Changing a nanobody against a bacterial DUF924 domain protein, one mutant at a time

The target is a DUF924 domain-containing protein from bacteria, and the sequence shown may be only one domain of it. The binder is a nanobody, a single antibody domain of 117 residues. Both chains are numbered sequentially as shown, not by an antibody scheme.

Target sequence: MNNTIEAILTFWFGELDEHGYAAEERNKLWFQGGAATDAAIRTQFGAVHKQAQQGELDHWAGQPRGRLALIIVLDQFSRNIFRGSGAAFSGDSKALELCQEGLRLQHDLQLAPSEQVFFYLPLEHSENLADQKRCVELYTKLRDAAPPAYRKRAQSNLDYAVKHQEIIEQFGRFPHRNKALGRTSTEQEQRYLETATTFGQ

Starting nanobody sequence: QVQLVESGGGLVQAGDSLRLSCAASGRTYYIDAMGWFRQAPGKERERVASINLDSGSTDYADSVKGRFTISRDNAKRTLYLQMNTLKPEDTAVYYCAAKDFFLDIYWGQGTQVTVSS

The two are predicted to dock like this:
């Protein structure tokens, strides 16, 4: 149990510095993606991901680090494993529940700042406006508490949370997911998506 | 923040080939389309070619169909434009562009392509 949890967290964060921040190069792993990263996750953690989806690892959530690992597997590794498919979002509901329960238990407060970013990320992926507002609030606190060296990084995370909230304020859902989820776009969403296709003309 | 850096421009003769590259860095996870645009002196910027990063679907301006090919290398986060059978009217500053699903558009600095007769 602890070995697998720690393997996931070490893979995702590497060694945190004395302030609780992952090395800047981890942003490439997290936010650039790519076929090599997807293949590595599929190979190393595909079986763990399947167990997590089937509820076999739910007992991990009894500890802050185990809850975080489970969130990352369901929220992030699903996206790496099922890129391009609606299945990429299949873990989002469970990851959100783990995040919300973890907040009630204050498990996030026992984690380092870089770890908290991913603990809260299921809120950013939620199509519920209250969850979006909570995400912006939490990332604002992370930005405000960040040492100067890390404030630009924290501000970037907050900026993306605000962008996600703005989409949910406008549409009540993420229009870019409609095709993958088999949802019919509204006329307003179609215009939004067409603007994206034409590069804003 | 996303940053785009073009390379590969230069002076060539009509009929020659040239390959442009665009390296993307920063928070590229949300980028869902990329493309090449160009601007000749005294003209408006125009789309040359684009690619949807999810589907792989491509689109080309009529003036370059059959001569130019857009492609990408996800491992290196690099976009390419292979330009064959170049003509003097292809002379322009060529810009790499990327779009995220928030509709933000990121532009490179541009690279000059000059085709002499």
């Amino acid at each position: 149990m602890n070995n697998t949890i720690e393997a996931i967290l070490t893979f995702w964060f590497g060694e945190l510095d004395e302030h609780g921040y992952a090395a800047e190069e981890r942003n490439k792993l997290w936010f650039q993606g790519g076929a090599a990263t997807d293949a590595a996750i599929r190979t190393q953690f595909g079986a763990v991901h399947k167990q997590a989806q089937q509820g076999e690892l739910d007992h991990w959530a009894g500890q802050p680090r185990g809850r975080l690992a489970l969130i990352i597997v369901l929220d992030q590794f699903s996206r790496n494993i099922f890129r391009g498919s609606g299945a990429a979002f299949s873990g989002d509901s469970k990851a959100l529940e783990l995040c919300q329960e973890g907040l009630r238990l204050q498990h996030d407060l026992q984690l380092a700042p870089s770890e908290q970013v991913f603990f809260y990320l299921p809120l950013e992926h939620s199509e519920n406006l209250a969850d979006q507002k909570r995400c912006v609030e939490l990332y604002t606190k992370l930005r405000d508490a960040a040492p100067p060296a890390y404030r630009k990084r924290a501000q970037s995370n907050l900026d993306y949370a605000v962008k996600h909230q703005e989409i949910i304020e406008q549409f009540g859902r993420f229009p870019h997911r409609n095709k993958a989820l088999g949802r019919t776009s509204t006329e307003q969403e179609q215009r939004y998506l067409e603007t994206a296709t034409t590069f804003g003309q | 923040q996303v940053q785009l850096v073009e390379s590969g421009g230069g002076l060539v003769q009509a009929g020659d080939s040239l390959r442009l590259s665009c390296a993307a860095s920063g928070r590229t996870y949300y980028i869902d389309a990329m493309g090449w645009f160009r601007q000749a002196p005294g003209k408006e910027r125009e789309r040359v070619a684009s690619i949807n990063l999810d589907s792989g679907s491509t689109d080309y301006a009529d003036s370059v169909k059959g001569r130019f090919t857009i492609s990408r290398d996800n491992a290196k986060r690099t976009l390419y434009l292979q330009m064959n059978t170049l003509k003097p009217e292809d002379t322009a500053v060529y810009y790499c562009a990327a779009k995220d699903f928030f509709l933000d558009i990121y532009w490179g600095q541009g690279t000059q392509v000059t085709v002499s007769s």

The site is built mostly from helices. One stretch runs from the target's Trp30 to Ala35, including a short loop at Gln32 to Gly34. A helix contributes Ser156 to Ile167, and another region supplies His176 and Lys179, then Tyr192 to Phe199. The surface thus mixes aromatic and small apolar residues with lysines and histidines. The nanobody meets it mainly through its loops CDR1 and CDR3, helped by CDR2 and some framework residues.

The structures and binding outcomes described here all come from a structure prediction model, not from measurement. Whether any of these designs really binds is unknown. Each mutant is compared with the parent sequence, meaning the best design so far.

1. Problem: Residue 29 of the nanobody lies in CDR1. What does isoleucine in place of Tyr29 do? Solution: The mutation is predicted to be advantageous, and it is carried forward. Tyr29 stacks against the target's Phe31 and pairs with it backbone to backbone. Ile29 keeps both contacts and also reaches Gln32. Perhaps a compact apolar side chain is enough beside Phe31, with no need for an aromatic ring.

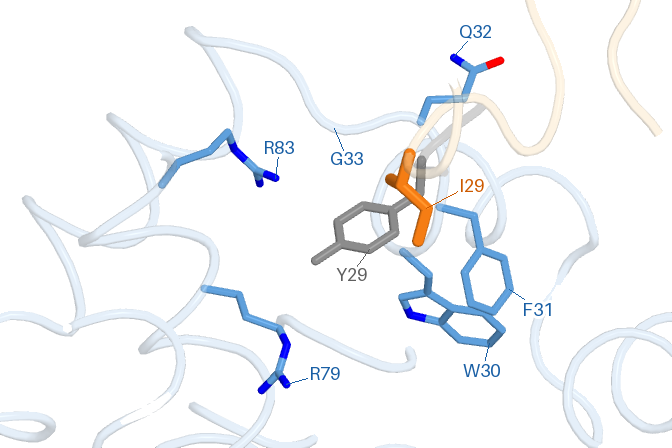
Isoleucine in place of Tyr29 near the target's Phe31 and Gln32, with the old side chain gray, the new one orange and the target's residues blue. Only one of the repeated predictions is pictured each time, with dashes for its possible hydrogen bonds; the text goes by what most predictions agree on, which may be fewer bonds.

2. Problem: Consider two mutations together, alanine in place of Asp32 in CDR1 and serine in place of Tyr106 in CDR3. What is their joint effect? Solution: The pair is predicted to improve binding, and both mutations join the parent sequence. Asp32 only grazes the target's His176 and Ala196, whereas Ala32 sits firmly against Ala196. Tyr106 has weak contacts with Tyr160 and Lys163, and Ser106 has none that last. Small apolar surfaces plausibly suit each other at Ala196, but the two contributions cannot be separated.

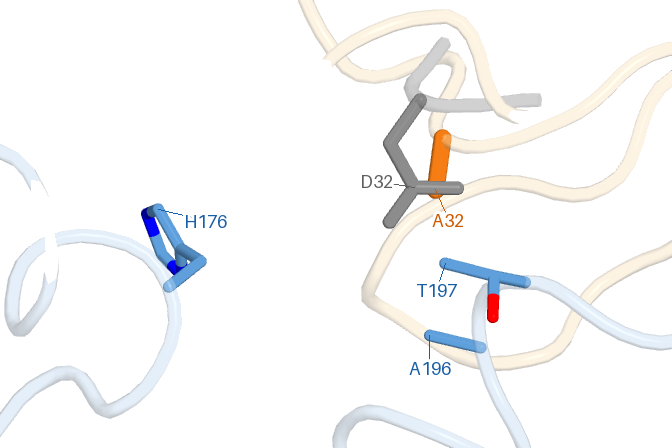
Alanine in place of Asp32, with the target's His176, Ala196 and Thr197.

3. Problem: Phe102 sits in CDR3. Can alanine in place of Phe102 do its work? Solution: This mutant is predicted to impair binding, so the parent sequence stands. Phe102 touches the target's Tyr160, Lys163, His164 and Ile167; Ala102 keeps only Lys163. Neighbouring Asp100 and Phe101 gain contacts with Lys163, yet the predicted loss remains. The likely reason is the lost apolar, aromatic surface.

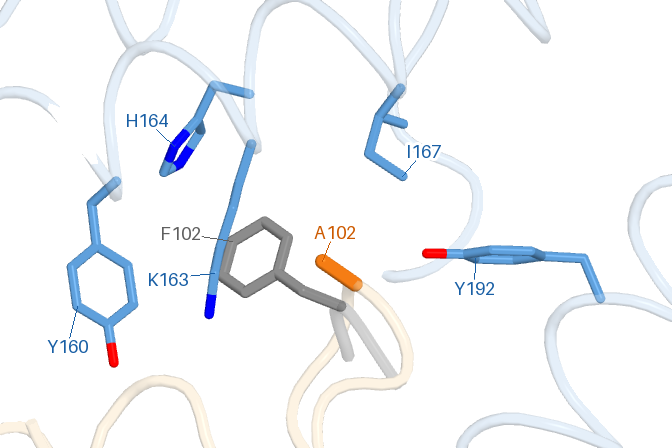
Alanine in place of Phe102, with the target's Tyr160, Lys163, His164 and Ile167.

4. Problem: Gly26 opens CDR1. What follows from histidine in place of Gly26? Solution: A large predicted loss, and the mutation is dropped. The backbone of Gly26 hydrogen-bonds to the target's Gln32, but His26 has only faint contact there. Thr28 and Ile29 also lose hydrogen bonds to this stretch, and Ile29 no longer packs against Phe31. Probably the added side chain disturbs a close backbone approach.

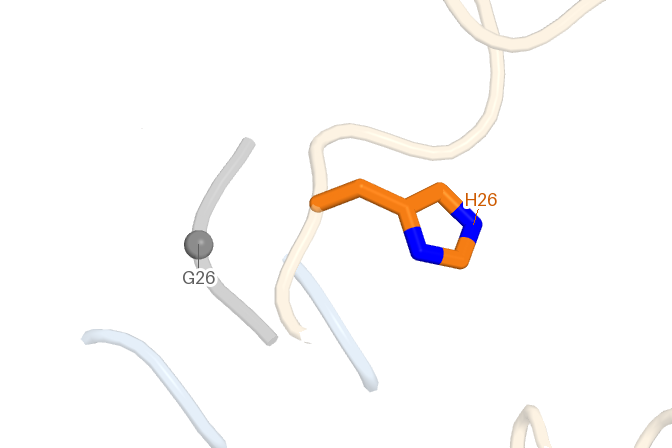
Histidine in place of Gly26, with the old binder laid onto the new pose and no target residue close enough to be drawn.

5. Problem: Would an aromatic residue fare differently, with tyrosine in place of Gly26? Solution: Binding is again predicted to be impaired, though less drastically, and the parent sequence is kept. The backbone bond to the target's Gln32 disappears, and Tyr26 makes only light contact with Phe31, Gln32 and Gly33. Arg27 turns toward Trp30 and Phe31, giving up Asn157 and Tyr160. Here too, side-chain bulk is a reasonable suspect.

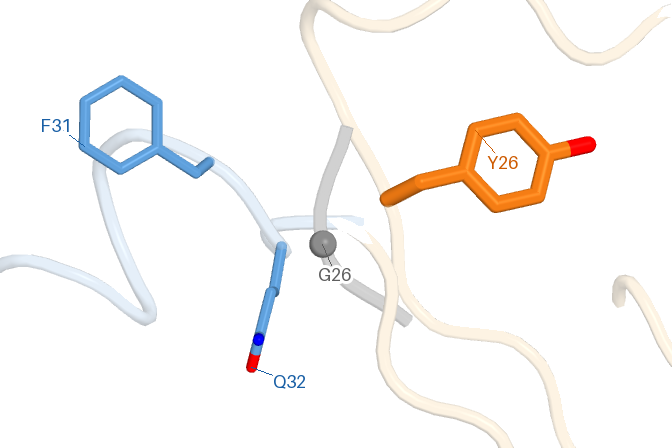
Tyrosine in place of Gly26, with the old binder laid onto the new pose and the target's Phe31 and Gln32.

6. Problem: Arg27 is a positively charged CDR1 residue. What if its charge is reversed, with glutamate in place of Arg27? Solution: The mutation is predicted to be tolerated, with no clear change, and it is not adopted. Arg27 packs against the target's Phe31 and Tyr160 and hydrogen-bonds to Asn157. Glu27 loses that bond but retains both packing contacts, which suggests that they matter more than the sign of the charge.

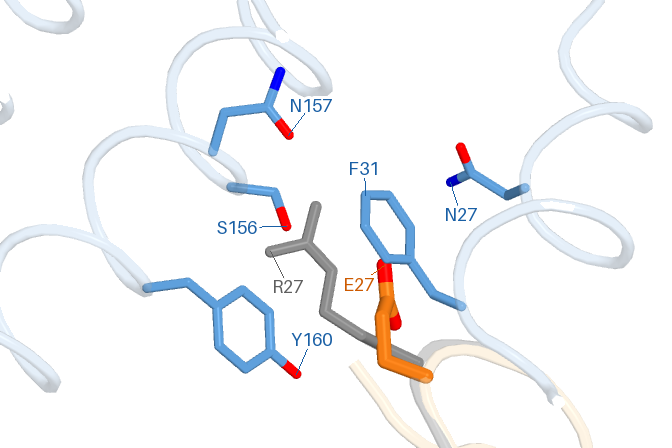
Glutamate in place of Arg27, with the target's Phe31, Ser156, Asn157 and Tyr160.

7. Problem: What if the side chain at this position is removed altogether, with glycine in place of Arg27? Solution: This is predicted to be severely damaging, and the parent sequence remains. The model no longer settles on a reliable placement, so there are no new contacts to compare. Glycine cannot supply the side-chain packing on the target's Phe31 and Tyr160 that arginine and glutamate share, a likely part of the explanation.

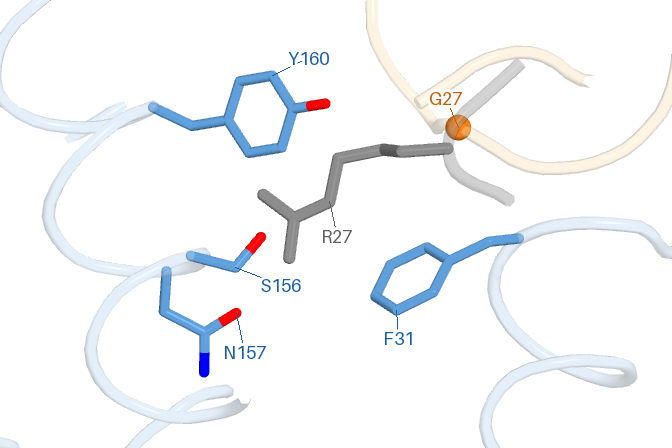
Glycine in place of Arg27, with the target's Phe31, Ser156, Asn157 and Tyr160.

8. Problem: Back at position 26, is a smaller polar residue acceptable, with asparagine in place of Gly26? Solution: The mutant carries a large predicted loss and is set aside. Asn26 has slight contact with the target's Phe31 and no longer bonds to Gln32. Thr28 and Ile29 lose their hydrogen bonds to Phe31 and Gln32 as well, while Tyr30 gains packing on His176. Even a modest side chain seems to be unwelcome here.

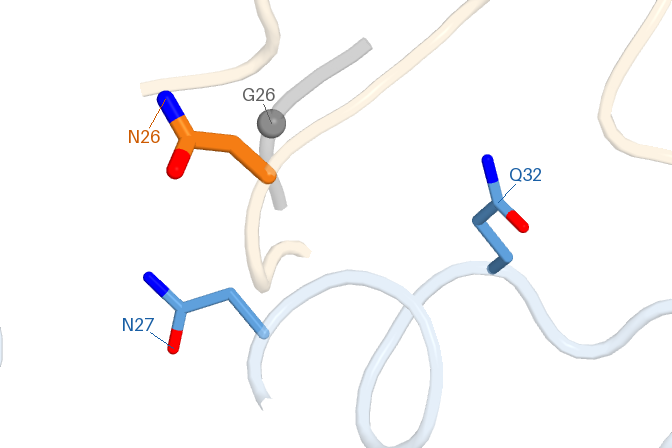
Asparagine in place of Gly26, with the target's Asn27 and Gln32.

9. Problem: Take proline in place of Gly35, at the end of CDR1, together with glycine in place of Ala97, in CDR3. How does the pair behave? Solution: It is predicted to be strongly damaging, and neither mutation is retained. In the parent sequence, Gly35 lies at the edge of the target's Phe199 and Ala97 packs against it. The double mutant yields no dependable pose, so contacts cannot explain the result or divide the blame.

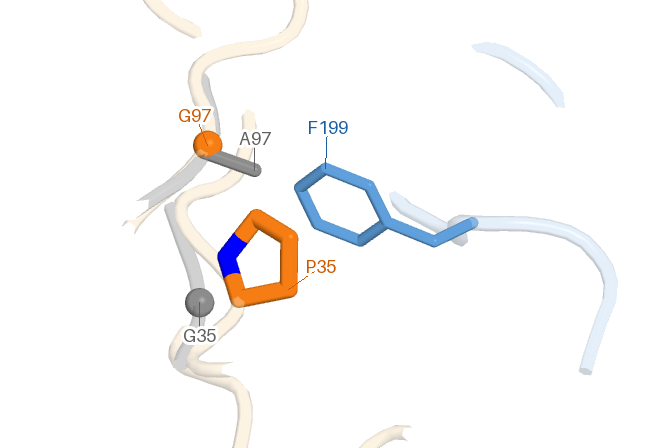
Proline in place of Gly35 and glycine in place of Ala97, laid onto the earlier design's pose beside the target's Phe199.

10. Problem: Phe101 lies in the middle of CDR3. What becomes of the design with serine in place of Phe101? Solution: A large loss is predicted, and the parent sequence is unchanged. Phe101 packs on the target's His176, and its backbone hydrogen-bonds to Tyr192. With Ser101 the predicted pose is unreliable. Serine is small and polar, so the missing aromatic surface is a natural explanation.

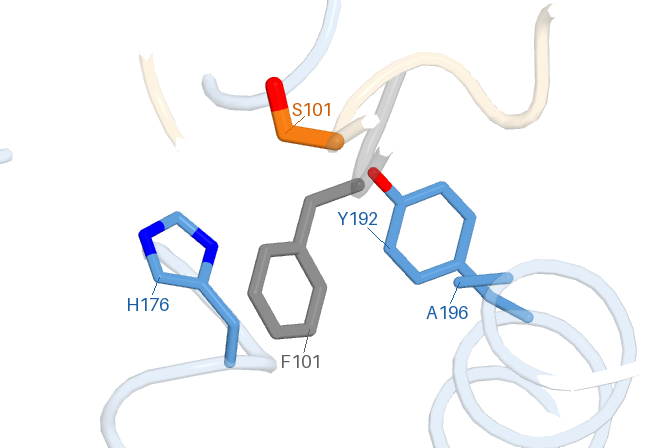
Serine in place of Phe101, laid onto the earlier design's pose with the target's His176, Tyr192 and Ala196.

11. Problem: The target's Lys163 is positively charged. How does a negative residue nearby behave, with aspartate in place of Phe102? Solution: The mutant is predicted to impair binding severely, and it goes no further. Asp102 still touches Lys163 but loses Tyr160, His164 and Ile167. A charge near lysine apparently does not repay the apolar contact given up.

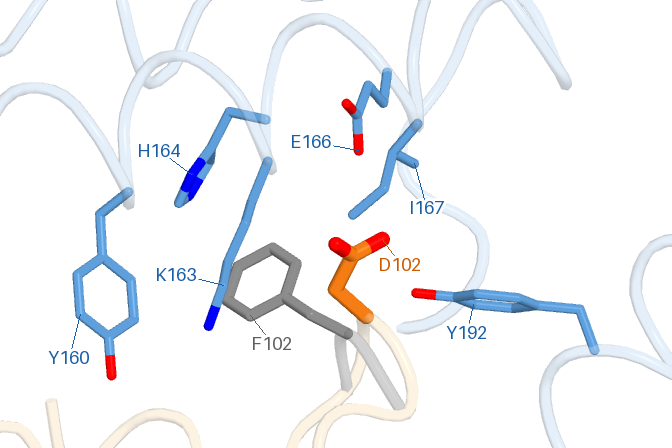
Aspartate in place of Phe102, with the target's Tyr160, Lys163, His164 and Ile167.

12. Problem: Combine glycine in place of Ile29 with glutamate in place of Phe101. What does the model expect? Solution: A large predicted loss, so both mutations are discarded. Gly29 has no lasting contact, where Ile29 held the target's Phe31 and Gln32. Glu101 keeps the packing on His176 and the backbone bond to Tyr192. The lost contacts at position 29 may contribute, but the pair does not show which mutation does the harm.

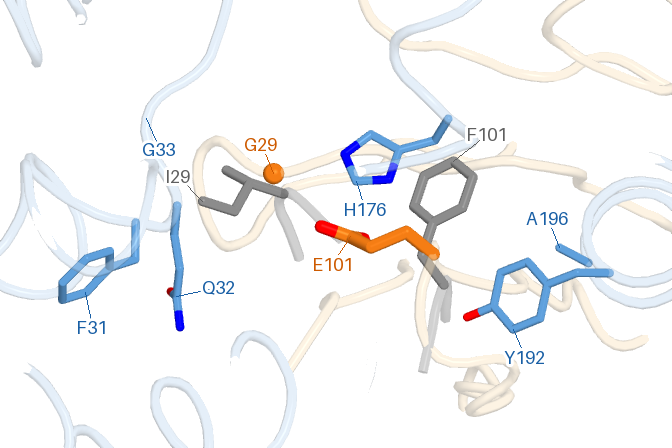
Glycine in place of Ile29 and glutamate in place of Phe101, with the target's Phe31, Gln32, His176 and Tyr192.

13. Problem: What does a single small change do at position 35, with serine in place of Gly35? Solution: It is predicted to be highly damaging, and the parent sequence holds. Ser35 actually packs more closely on the target's Phe199. Elsewhere, Thr28 loses its hydrogen bonds to Phe31 and Gln32, and Arg77 comes near the like-charged Arg83 of the target. The local contact alone does not account for so large a loss.

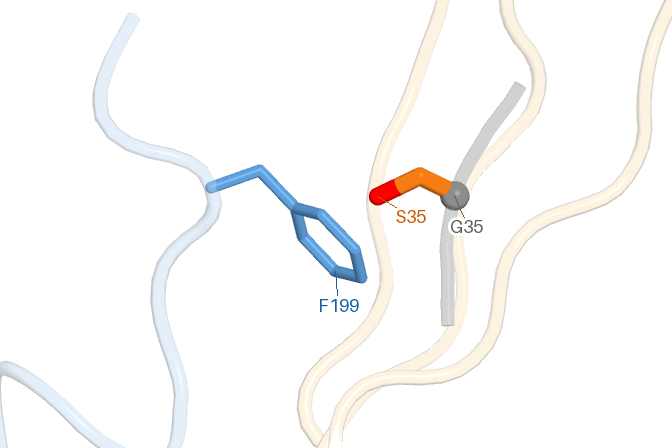
Serine in place of Gly35, with the target's Phe199.

14. Problem: Threonine in place of Ala33, in CDR1, is paired with glutamine in place of Asp104, in CDR3. Does the balance shift? Solution: The pair is predicted to be roughly neutral, and it is not carried forward. Thr33 adds a side-chain hydrogen bond to the backbone of the target's Thr197, while Gln104 gives up the salt bridge with Lys163. Asn52 and Arg77 also lose contacts. Gains and losses may cancel, though the pair cannot prove it.

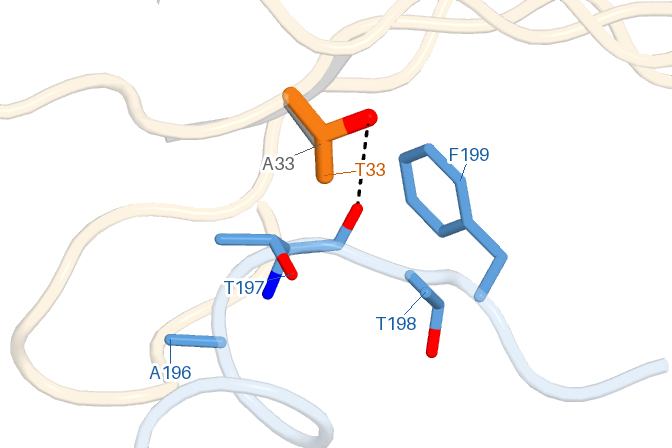
Threonine in place of Ala33, with the target's Ala196, Thr197, Thr198 and Phe199.

15. Problem: Ile105 sits near the end of CDR3. Does shape matter among similar apolar residues, with leucine in place of Ile105? Solution: The mutation is predicted to be tolerated, with no real change, and the parent sequence is kept. Both residues pack on the target's Phe199, as expected for side chains of equal size and similar character. Some CDR1 contacts with Phe31 and Gln32 drop out without a clear predicted cost.

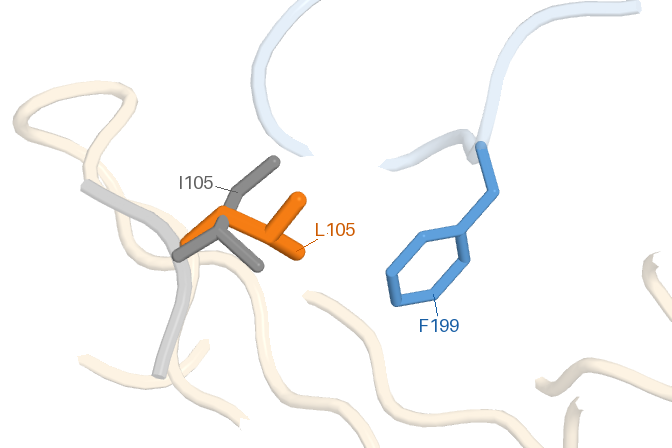
Leucine in place of Ile105, with the target's Phe199.

16. Problem: Asp54, in CDR2, forms a salt bridge with the target. What happens with leucine in place of Asp54? Solution: Binding is predicted to improve, and Leu54 enters the parent sequence. The salt bridge with the target's Lys179 is lost, as are some Arg77 contacts with Gln32 and Gly33, but Leu54 packs on Thr197. Apolar contact may be worth more here than the charge pair.

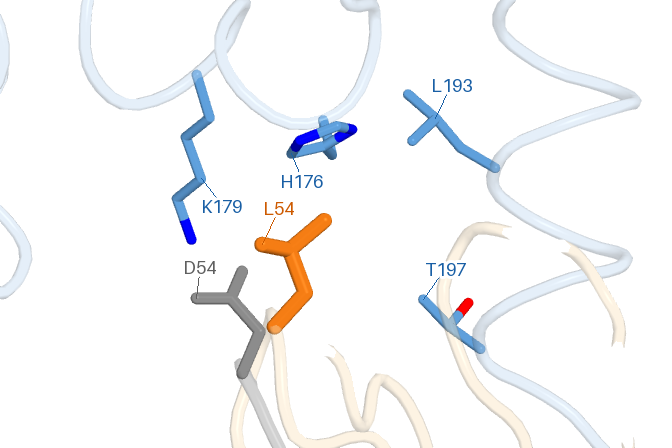
Leucine in place of Asp54, with the target's His176, Lys179, Leu193 and Thr197.

17. Problem: Could an apolar side chain succeed at position 35, with valine in place of Gly35? Solution: The mutant is predicted to impair binding, and the parent sequence is retained. Val35 packs on the target's Phe199, which Gly35 only brushes, but Ala32 loses Thr197 and Ser50 loses Phe199. The added side chain may displace its neighbours, though the contacts do not settle the matter.

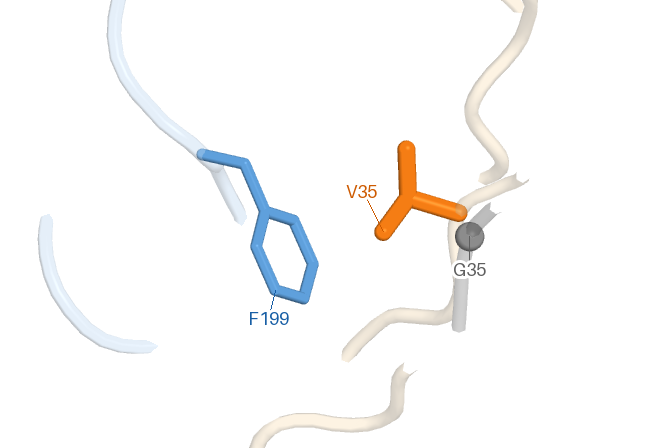
Valine in place of Gly35, with the target's Phe199.

18. Problem: How much does the CDR3 salt bridge contribute, tested by serine in place of Asp104? Solution: No clear change is predicted, and the mutation is not adopted. Asp104 pairs with the target's Lys163, while Ser104 makes no steady contact. This charge pair therefore seems to add little, perhaps because it is offset by the cost of removing water from charged groups.

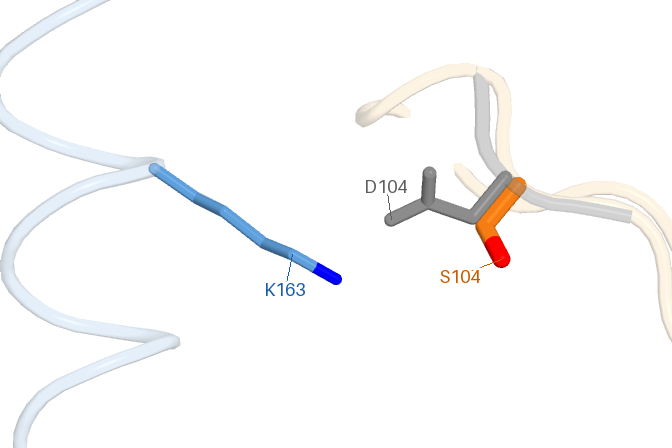
Serine in place of Asp104, with the target's Lys163.

The best design overall is the mutant from paragraph 16. It carries Ile29, Ala32, Leu54 and Ser106, and a large gain in binding over the starting nanobody is predicted.

Final nanobody sequence: QVQLVESGGGLVQAGDSLRLSCAASGRTIYIAAMGWFRQAPGKERERVASINLLSGSTDYADSVKGRFTISRDNAKRTLYLQMNTLKPEDTAVYYCAAKDFFLDISWGQGTQVTVSS

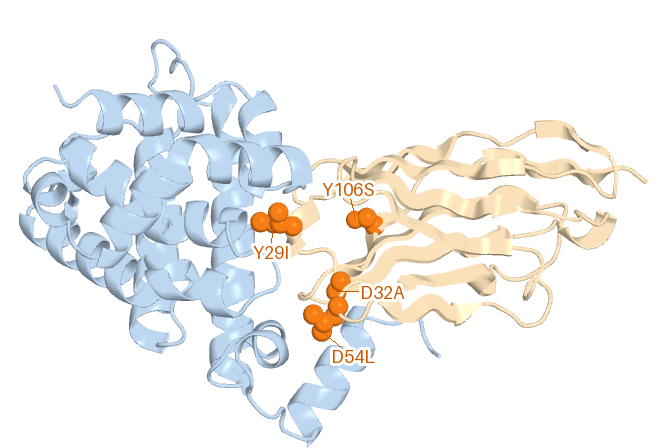
The whole final complex, with the target pale blue, the binder pale orange and the side chains that differ from the start as orange spheres.

What does this target want from a binder? The predictions favor a CDR1 that lies close along the target's Phe31 and Gln32. Position 26 is best left as glycine, since histidine, tyrosine and asparagine are all predicted to impair binding. Position 27 needs a side chain that can pack on Phe31 and Tyr160; arginine and glutamate serve about equally, but glycine does not. Isoleucine is favored over tyrosine at position 29, while glycine there appears only in a damaging pair.

In CDR3, Phe102 should stay large and aromatic against Tyr160, His164 and Ile167, because alanine and aspartate both cost predicted binding. Phe101 also looks important: serine is damaging alone, and glutamate is part of a damaging pair. Position 105 accepts isoleucine or leucine against Phe199.

Near Ala196 and Thr197, apolar side chains do well. Leu54 is favored by itself, and Ala32 is favored together with Ser106. Position 35 should remain glycine, as serine and valine are both predicted to be harmful, and proline is harmful in combination. Finally, a salt bridge is not a goal in itself here: losing the one at position 54 accompanies a predicted gain, and losing the one at position 104 changes little.